The target was a helix-turn-helix transcriptional regulator from Pseudomonadota, or possibly one domain of it.

Target sequence: MAKSYQIDDCPVARTLDLIGERWTLLLLRDLLLHGPRRFQDFQASLPGVAPNTLSARLKTMEDNGLVRREMYSERPPRLEYVLTDKGKSLGPVVKAMREWGSKHR

Starting nanobody, numbered sequentially along the chain: EVQLVESGGGLVQPGGSLRLSCAASGGTLYYSLVGWFRQAPGKEREFVAAINVSRGSTAYADSVKGRFTISADNSKNTAYLQMNSLKPEDTAVYYCAKYDDYGFDDWGQGTLVTVSS

Co-folded model of the target and the binder:
């Protein structure tokens, strides 16, 4: 379970508990832009992330219900990450960040 | 690191049944794909069956469809392979494996299944 900010009734803090760790929003952006992604696809998109960090972030995202792993091959089965409905609902947040960042270079 | 221990192998006559177990420790199977593979003497290891434990979705090799059933009990952190209507060509060492970031990389030691009259 991620650390809490221990702030009563703060929706922004609750959101940060889910997506506030470094890399998490960029992983969400990658999934929103490209759909399902394998572990190595994230490495290609985010060359600065260490493999152990990437693995930990994806695990936390799964634990928080933002992504799930799905089989995409049968011989042998292989896994890719896909957004859940909860994860997809963060699309407007990522869009707002992109718009703000574009305006404030 | 997860450790996987297979059990339930043995000698059985054609047409018989066996149930293999794969118990995990040091990590959970819940958010993972767990698979069974087998290797007969002189042959390459081949895929048998897999389950996405949290989703319940399954995949089977064509040679075992309808005869084998993979399942999982999350409360026991254990996966199972029910093998029915066994044939001599099912004779092999059966391995349990857990999917990691790049593929099936955590393997058990194997359990021998011999189907012979």
């Amino acid at each position: 379970m991620a650390k809490s900010y221990q702030i009563d009734d703060c929706p922004v803090a609750r959101t940060l508990d889910l997506i506030g760790e470094r890399w998490t929003l960029l992983l969400l952006r990658d999934l929103l832009l490209h759909g399902p992604r394998r572990f190595q696809d994230f490495q290609a998109s985010l060359p600065g992330v260490a493999p152990n960090t990437l693995s930990a972030r994806l695990k936390t995202m799964e634990d928080n219900g933002l992504v799930r792993r799905e089989m995409y091959s049968e011989r042998p089965p292989r896994l890719e990450y896909v957004l859940t409905d909860k994860g997809k609902s963060l699309g407007p947040v990522v869009k707002a960040m992109r718009e703000w960042g574009s305006k404030h270079r | 690191e997860v450790q996987l221990v297979e059990s339930g192998g043995g000698l059985v006559q054609p047409g018989g049944s066996l149930r293999l177990s794969c118990a995990a420790s040091g990590g959970t199977l819940y958010y993972s794909l767990v698979g069974w593979f087998r290797q007969a003497p002189g042959k390459e290891r081949e895929f048998v069956a897999a389950i996405n434990v949290s989703r319940g979705s399954t995949a089977y090799a064509d040679s075992v469809k309808g005869r084998f059933t993979i399942s999982a009990d999350n409360s026991k952190n254990t996966a199972y392979l029910q093998m029915n209507s066994l044939k001599p060509e099912d004779t092999a060492v059966y391995y349990c494996a857990k999917y990691d970031d790049y593929g099936f990389d955590d393997w058990g030691q194997g359990t021998l299944v011999t189907v012979s009259s």

All structures and binding effects described here were predicted by computation, not measured.

The first mutant, N52G/R55S/Y99T, came out behind its parent, the starting nanobody, in the prediction. It shortened two side chains in CDR2 and removed an aromatic ring from CDR3. Neither protein could be placed reliably on the target, so no contacts could explain the difference.

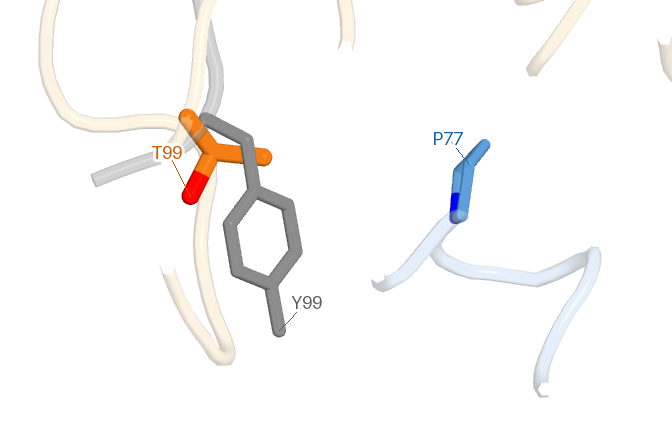
Binder Y99T is shown near target P77, with the parent overlaid on the mutant's pose, the old side chain gray, the new one orange and target residues blue. In every panel, a dashed line is a polar contact in that particular model; only those that persist from model to model count as bonds in the text.

A50V/T58F/D101I was also expected to hurt. It made CDR2 more hydrophobic and replaced a CDR3 acid with a branched hydrocarbon, but the binding mode stayed uncertain.

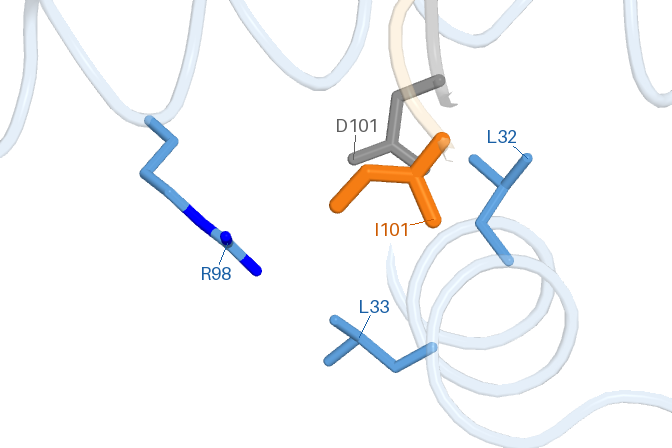
Binder D101I is shown with target L32, L33 and R98, the parent overlaid on the mutant's pose.

L33Y/S57A/G103P was predicted to be harmful. It put a ring into CDR1, removed a hydroxyl from CDR2 and placed proline in CDR3. Proline restricts a backbone that glycine leaves flexible, but without a dependable model its part could not be judged.

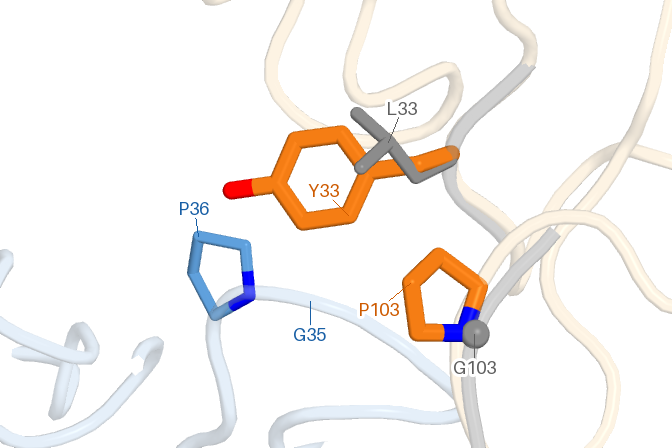
Binder L33Y and G103P are shown with target G35 and P36, the parent overlaid on the mutant's pose.

With S57K/Y99N, the nanobody fell behind in the prediction. A positive charge in CDR2 and a small amide in place of the CDR3 tyrosine left its position on the target unresolved.

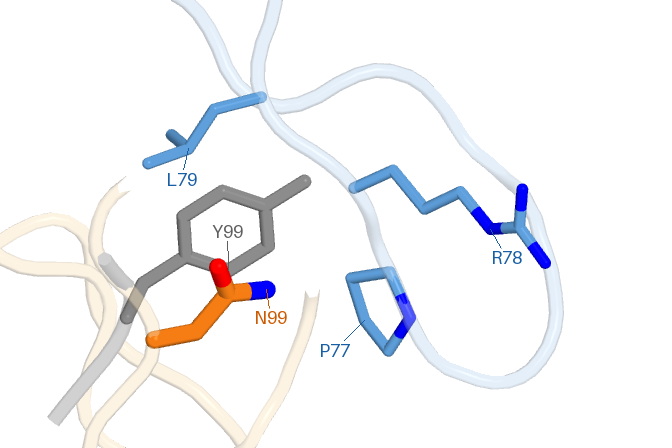
Binder Y99N is shown with target P77, R78 and L79.

S32K/Y99R was expected to hurt as well. Adding positive charge to both CDR1 and CDR3 produced no trustworthy interface.

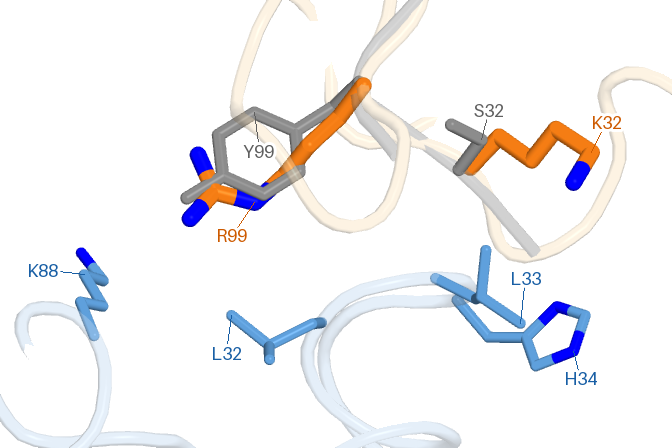
Binder Y99R and S32K are shown with target L32, L33, H34 and K88, the parent overlaid on the mutant's pose.

The single substitution F104N was predicted to be harmful. This suggested that the CDR3 ring was worth more than a small polar group, though the models could not show why.

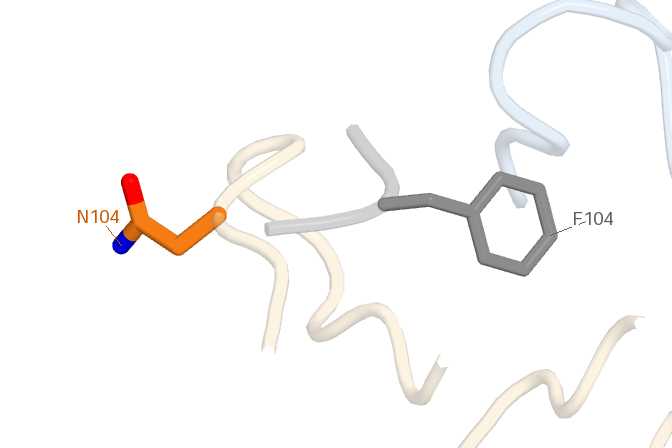
Binder F104N is shown with the parent overlaid on the mutant's pose and no target residue near enough to draw.

L33V/S57N/G103A came out behind in the prediction. These modest changes, spread over all three CDRs, gave no settled binding mode, and the starting nanobody remained the parent.

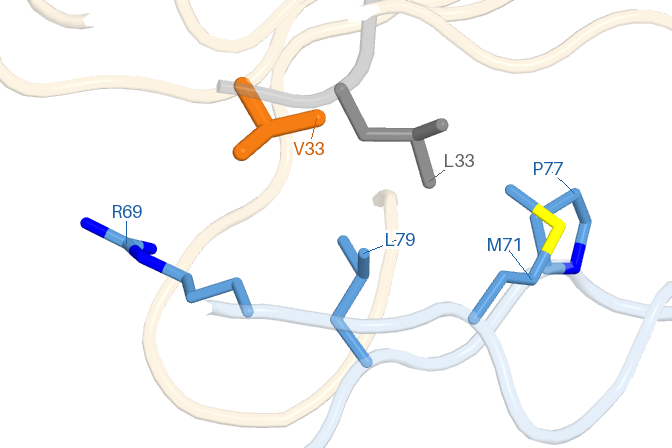
Binder L33V is shown with target R69, M71, P77 and L79.

D100E was predicted to be helpful and became the new parent. Lengthening this CDR3 acid by one methylene gave the first credible complex. Binder Y99 lay against target R78 and L79 and hydrogen-bonded to the L79 backbone, while binder N52 bonded to the backbone of target R69. E100 itself only grazed target R69, too little to explain the gain, so its effect may have been on the shape of the loop.

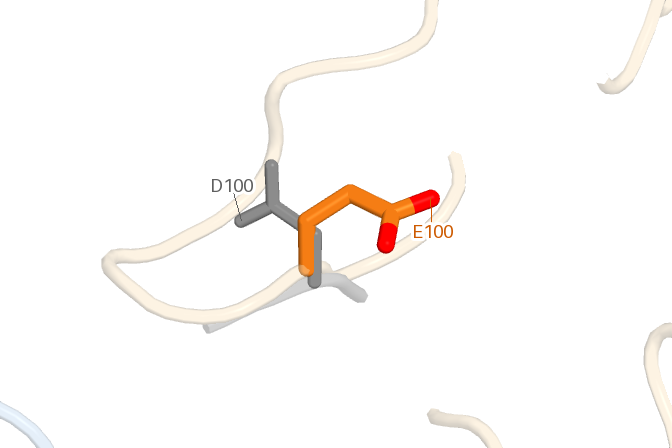
Binder D100E is shown with no target residue near enough to draw.

A50G/Y99T was expected to hurt badly. In the parent, binder A50 in CDR2 just brushed target P77, whereas Y99 supplied both packing and a hydrogen bond along the R78–L79 strand. The mutant lost its reliable placement altogether. Threonine cannot match tyrosine's reach or flat surface, making Y99T the likelier cause, although the substitutions were not separated.

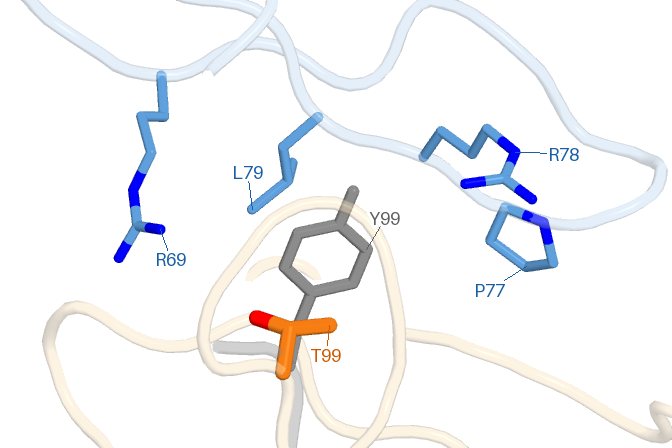
Binder Y99T is shown with target R69, P77, R78 and L79, the mutant overlaid on the parent's pose.

N52F/G103E/F104Y came out ahead in the prediction, and all three substitutions were kept. In CDR2, binder position 52 traded its hydrogen bond to the target R69 backbone for packing against R69 and L79. A phenyl ring suits such a site because arginine's long stem, like leucine, offers nonpolar surface. In CDR3, F104 had hardly reached target P77, but Y104 rested on P76 and hydrogen-bonded to the P77 backbone. Binder E103 found no lasting partner.

Elsewhere, binder F47 and S57 gained packing on target R75 and M71, respectively, and binder Y102 let go of target Q43. The two new aromatics plausibly drove the gain, but this mutant could not divide the credit.

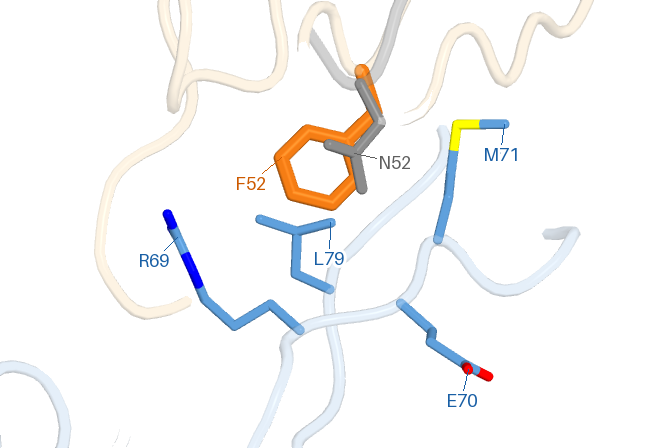
Binder N52F is shown with target R69, E70, M71 and L79.

Y104L was predicted to be harmful. Leucine kept neither the packing on target P76 nor the bond to the P77 backbone. Binder Y99 took over those contacts but gave up its hold on target L79, and binder F47 left target R75. Because this substitution stood alone, it showed that hydrophobicity was not enough at position 104. Tyrosine's ring and hydroxyl apparently also helped keep Y99 in place.

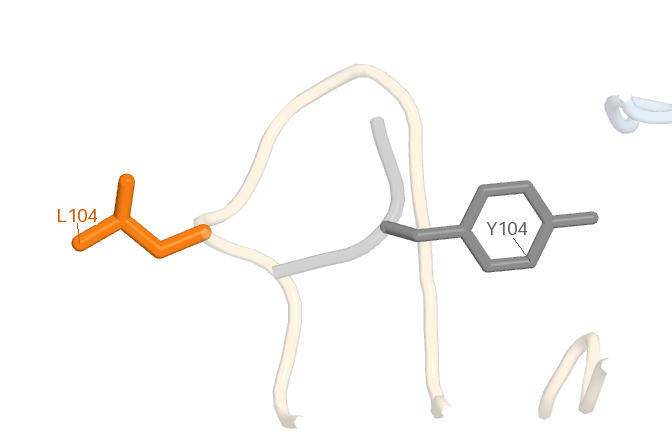
Binder Y104L is shown with the parent overlaid on the mutant's pose and no target residue near enough to draw.

Y102F/Y104F, which removed two CDR3 hydroxyls, was expected to hurt. Binder F102 behaved like the tyrosine, packing on target F39 and bonding through its backbone to R78. Binder F104 still covered target P76 but lost the hydrogen bond to P77, while binder A59 gained packing on P77. The contacts pointed to the Y104 hydroxyl as the more costly loss.

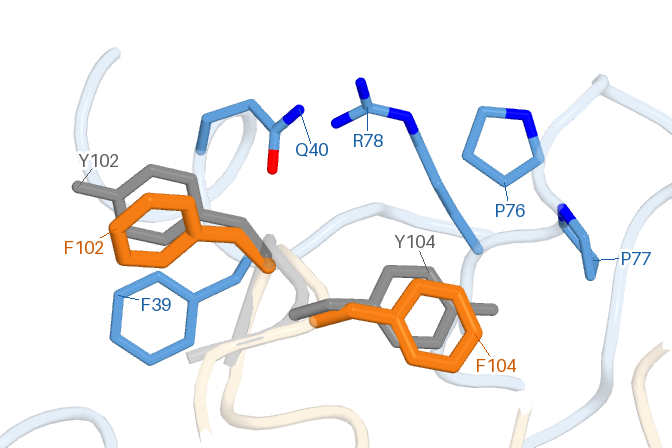
Binder Y102F and Y104F are shown with target F39, Q40, P76, P77 and R78.

F52L/D101G finished behind the parent in the prediction. Binder L52 still met target L79 but no longer covered R69. Binder D101 had packed on target F39 and hydrogen-bonded to S55, both in helices, and glycine did neither. The contacts of binder F47 with target R75 and binder S57 with target M71 also disappeared. Either shortened side chain could have been responsible.

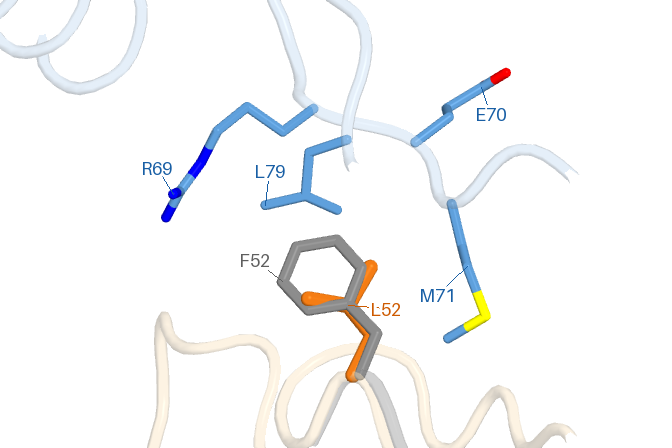
Binder F52L is shown with target R69, E70, M71 and L79.

Y99D/D101Y was predicted to be harmful. Binder D99 formed a salt bridge with target R69 but abandoned the packing on R78 and L79 and the bond to the L79 backbone. Binder Y101 spread over target F39, P51, N52 and S55 without keeping the hydrogen bond to S55. Binder R55, A59 and Y102 gained contacts, while binder L33 and F47 lost packing on target P77 and R75. The new interactions apparently could not repay the loss of the old ones.

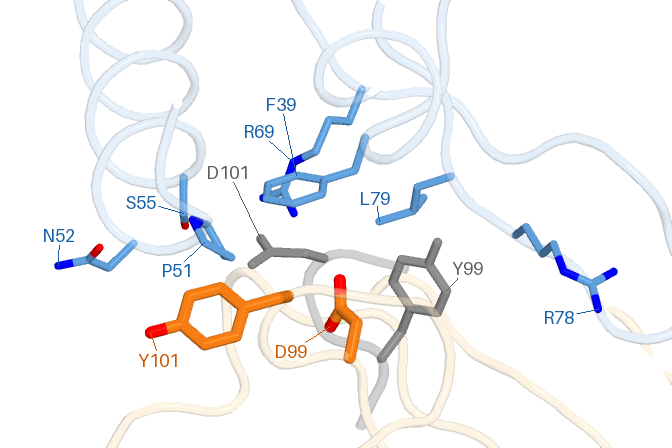
Binder D101Y and Y99D are shown with target F39, P51, N52, S55, R69, R78 and L79.

Y31R/Y102G was expected to help, and both substitutions passed into the parent. In CDR1, binder Y31 had engaged the target only through a backbone hydrogen bond to R69. Arginine kept that bond and added salt bridges to target E62 and D63, neighboring acids on a helix, despite coming close to the positive K59 and R69. Binder G102 gave up the tyrosine's packing on target F39 and only skimmed F39, Q40 and R78, and binder F47 lost target R75. The salt bridges were the most plausible source of the gain, though glycine may have contributed by freeing the loop.

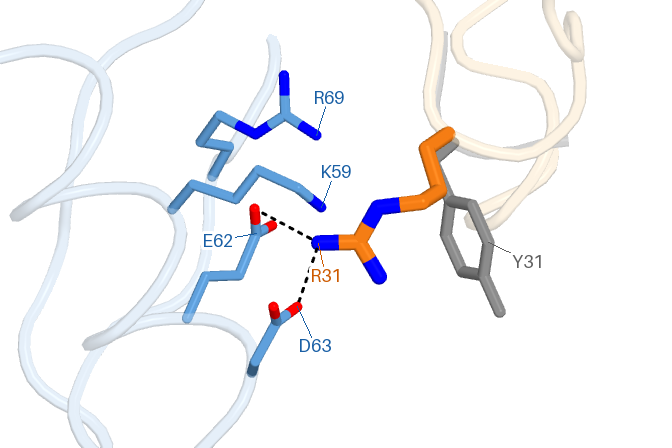
Binder Y31R is shown with target K59, E62, D63 and R69.

Y30R/S54L came out ahead in the prediction and was carried forward. Binder position 30 in CDR1 had no persistent target contact with either side chain. Position 54 in CDR2 went from no steady contact to a light touch on target E62 and R69. Such marginal changes did not explain the improvement.

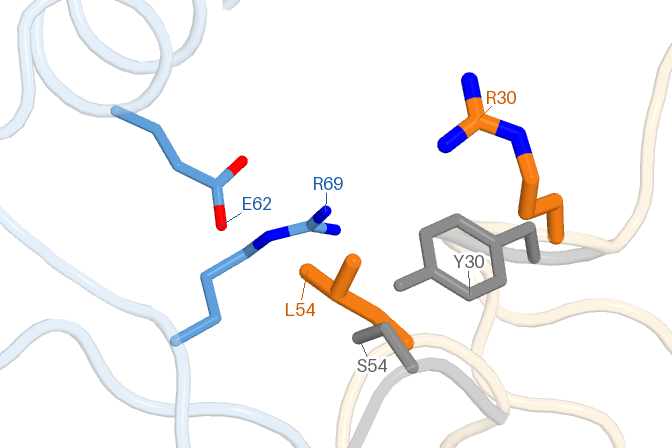
Binder S54L and Y30R are shown with target E62 and R69.

R31G/R55G was expected to hurt. Binder G31 retained the backbone bond to target R69, which needs no side chain, but lost the salt bridges to E62 and D63. Binder G55 ended a potentially repulsive approach to target R68, and binder L33 regained packing on target P77. Relieving like-charge contacts at both positions seemingly did not compensate for the salt bridges, though two new glycines may also have loosened the loops.

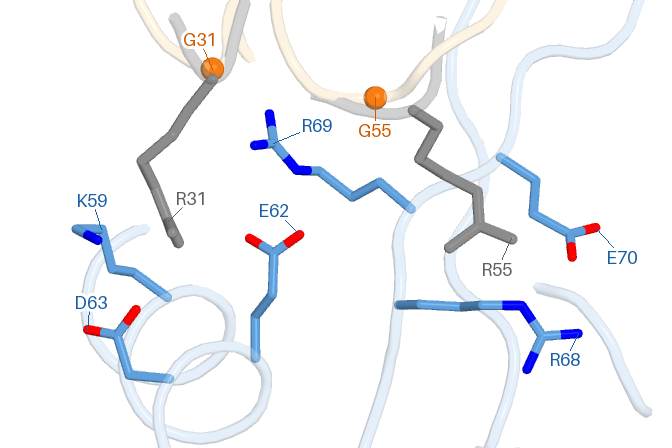
Binder R31G and R55G are shown with target K59, E62, D63, R68, R69 and E70.

R55S/G102W/Y104T came out far behind in the prediction. Binder S55 no longer approached target R68. Binder W102 packed on target F39, P51, N52 and S55, but lost the backbone bond to R78 that glycine made in this parent. Binder T104 kept none of the tyrosine's contacts with target P76 and P77. As with Y104L, binder Y99 shifted toward those prolines and released target L79. Binder A59 gained target P77, and binder S57 lost target M71. The repeated shift implicated the loss of Y104, although tryptophan's bulk may have added to the damage.

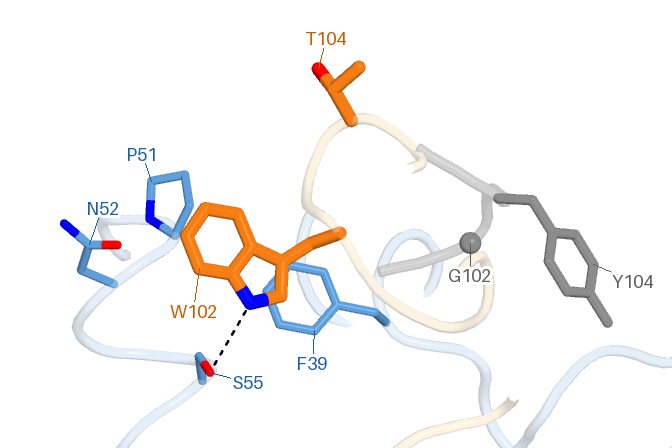
Binder G102W and Y104T are shown with target F39, P51, N52 and S55, the parent overlaid on the mutant's pose.

The best design overall was therefore the parent carrying Y30R/Y31R/N52F/S54L/D100E/Y102G/G103E/F104Y. It came out far ahead of the starting nanobody in the prediction and had a confidently modelled interface.

Final sequence: EVQLVESGGGLVQPGGSLRLSCAASGGTLRRSLVGWFRQAPGKEREFVAAIFVLRGSTAYADSVKGRFTISADNSKNTAYLQMNSLKPEDTAVYYCAKYEDGEYDDWGQGTLVTVSS

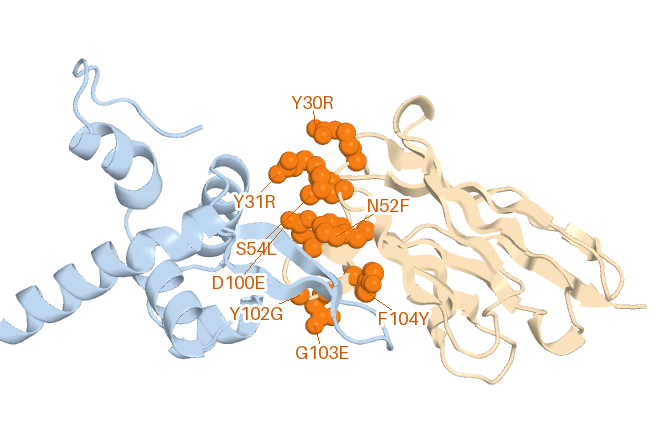
The whole final complex is shown with the target pale blue, the binder pale orange and the side chains that differ from the start as orange spheres.

The predictions favored a binder that covered the target's R75–P77 loop and adjoining strands with aromatic side chains. Binder Y104 was the best-supported choice, with a ring for target P76 and P77 and a hydroxyl suited to the P77 backbone. Binder Y99 played a similar role on target R78 and L79, and F52 spanned target R69 and L79. Around them, binder L33 packed on target R78 and L79, A50 on P77 and S57 on M71. The framework took part too, with binder F37 and F47 against the target prolines and binder D62 forming a salt bridge with target R75.

Toward the helices, the predictions favored arginine at binder position 31 for target E62 and D63, and aspartate at 101 for target F39 and S55. Glycine at 102 was enough to hold the backbone bond to target R78. Glutamate was preferred to aspartate at 100, for reasons the contacts left open.

The changes to avoid, by these predictions, were replacing Y104 with a non-aromatic residue and, less certainly because they never occurred alone, replacing Y99 or shortening R31, F52 or D101. Mutants that put a bulky ring at 101 or 102 to reach target P51 and N52 also fell behind, in both cases while losing Y99's hold on target L79.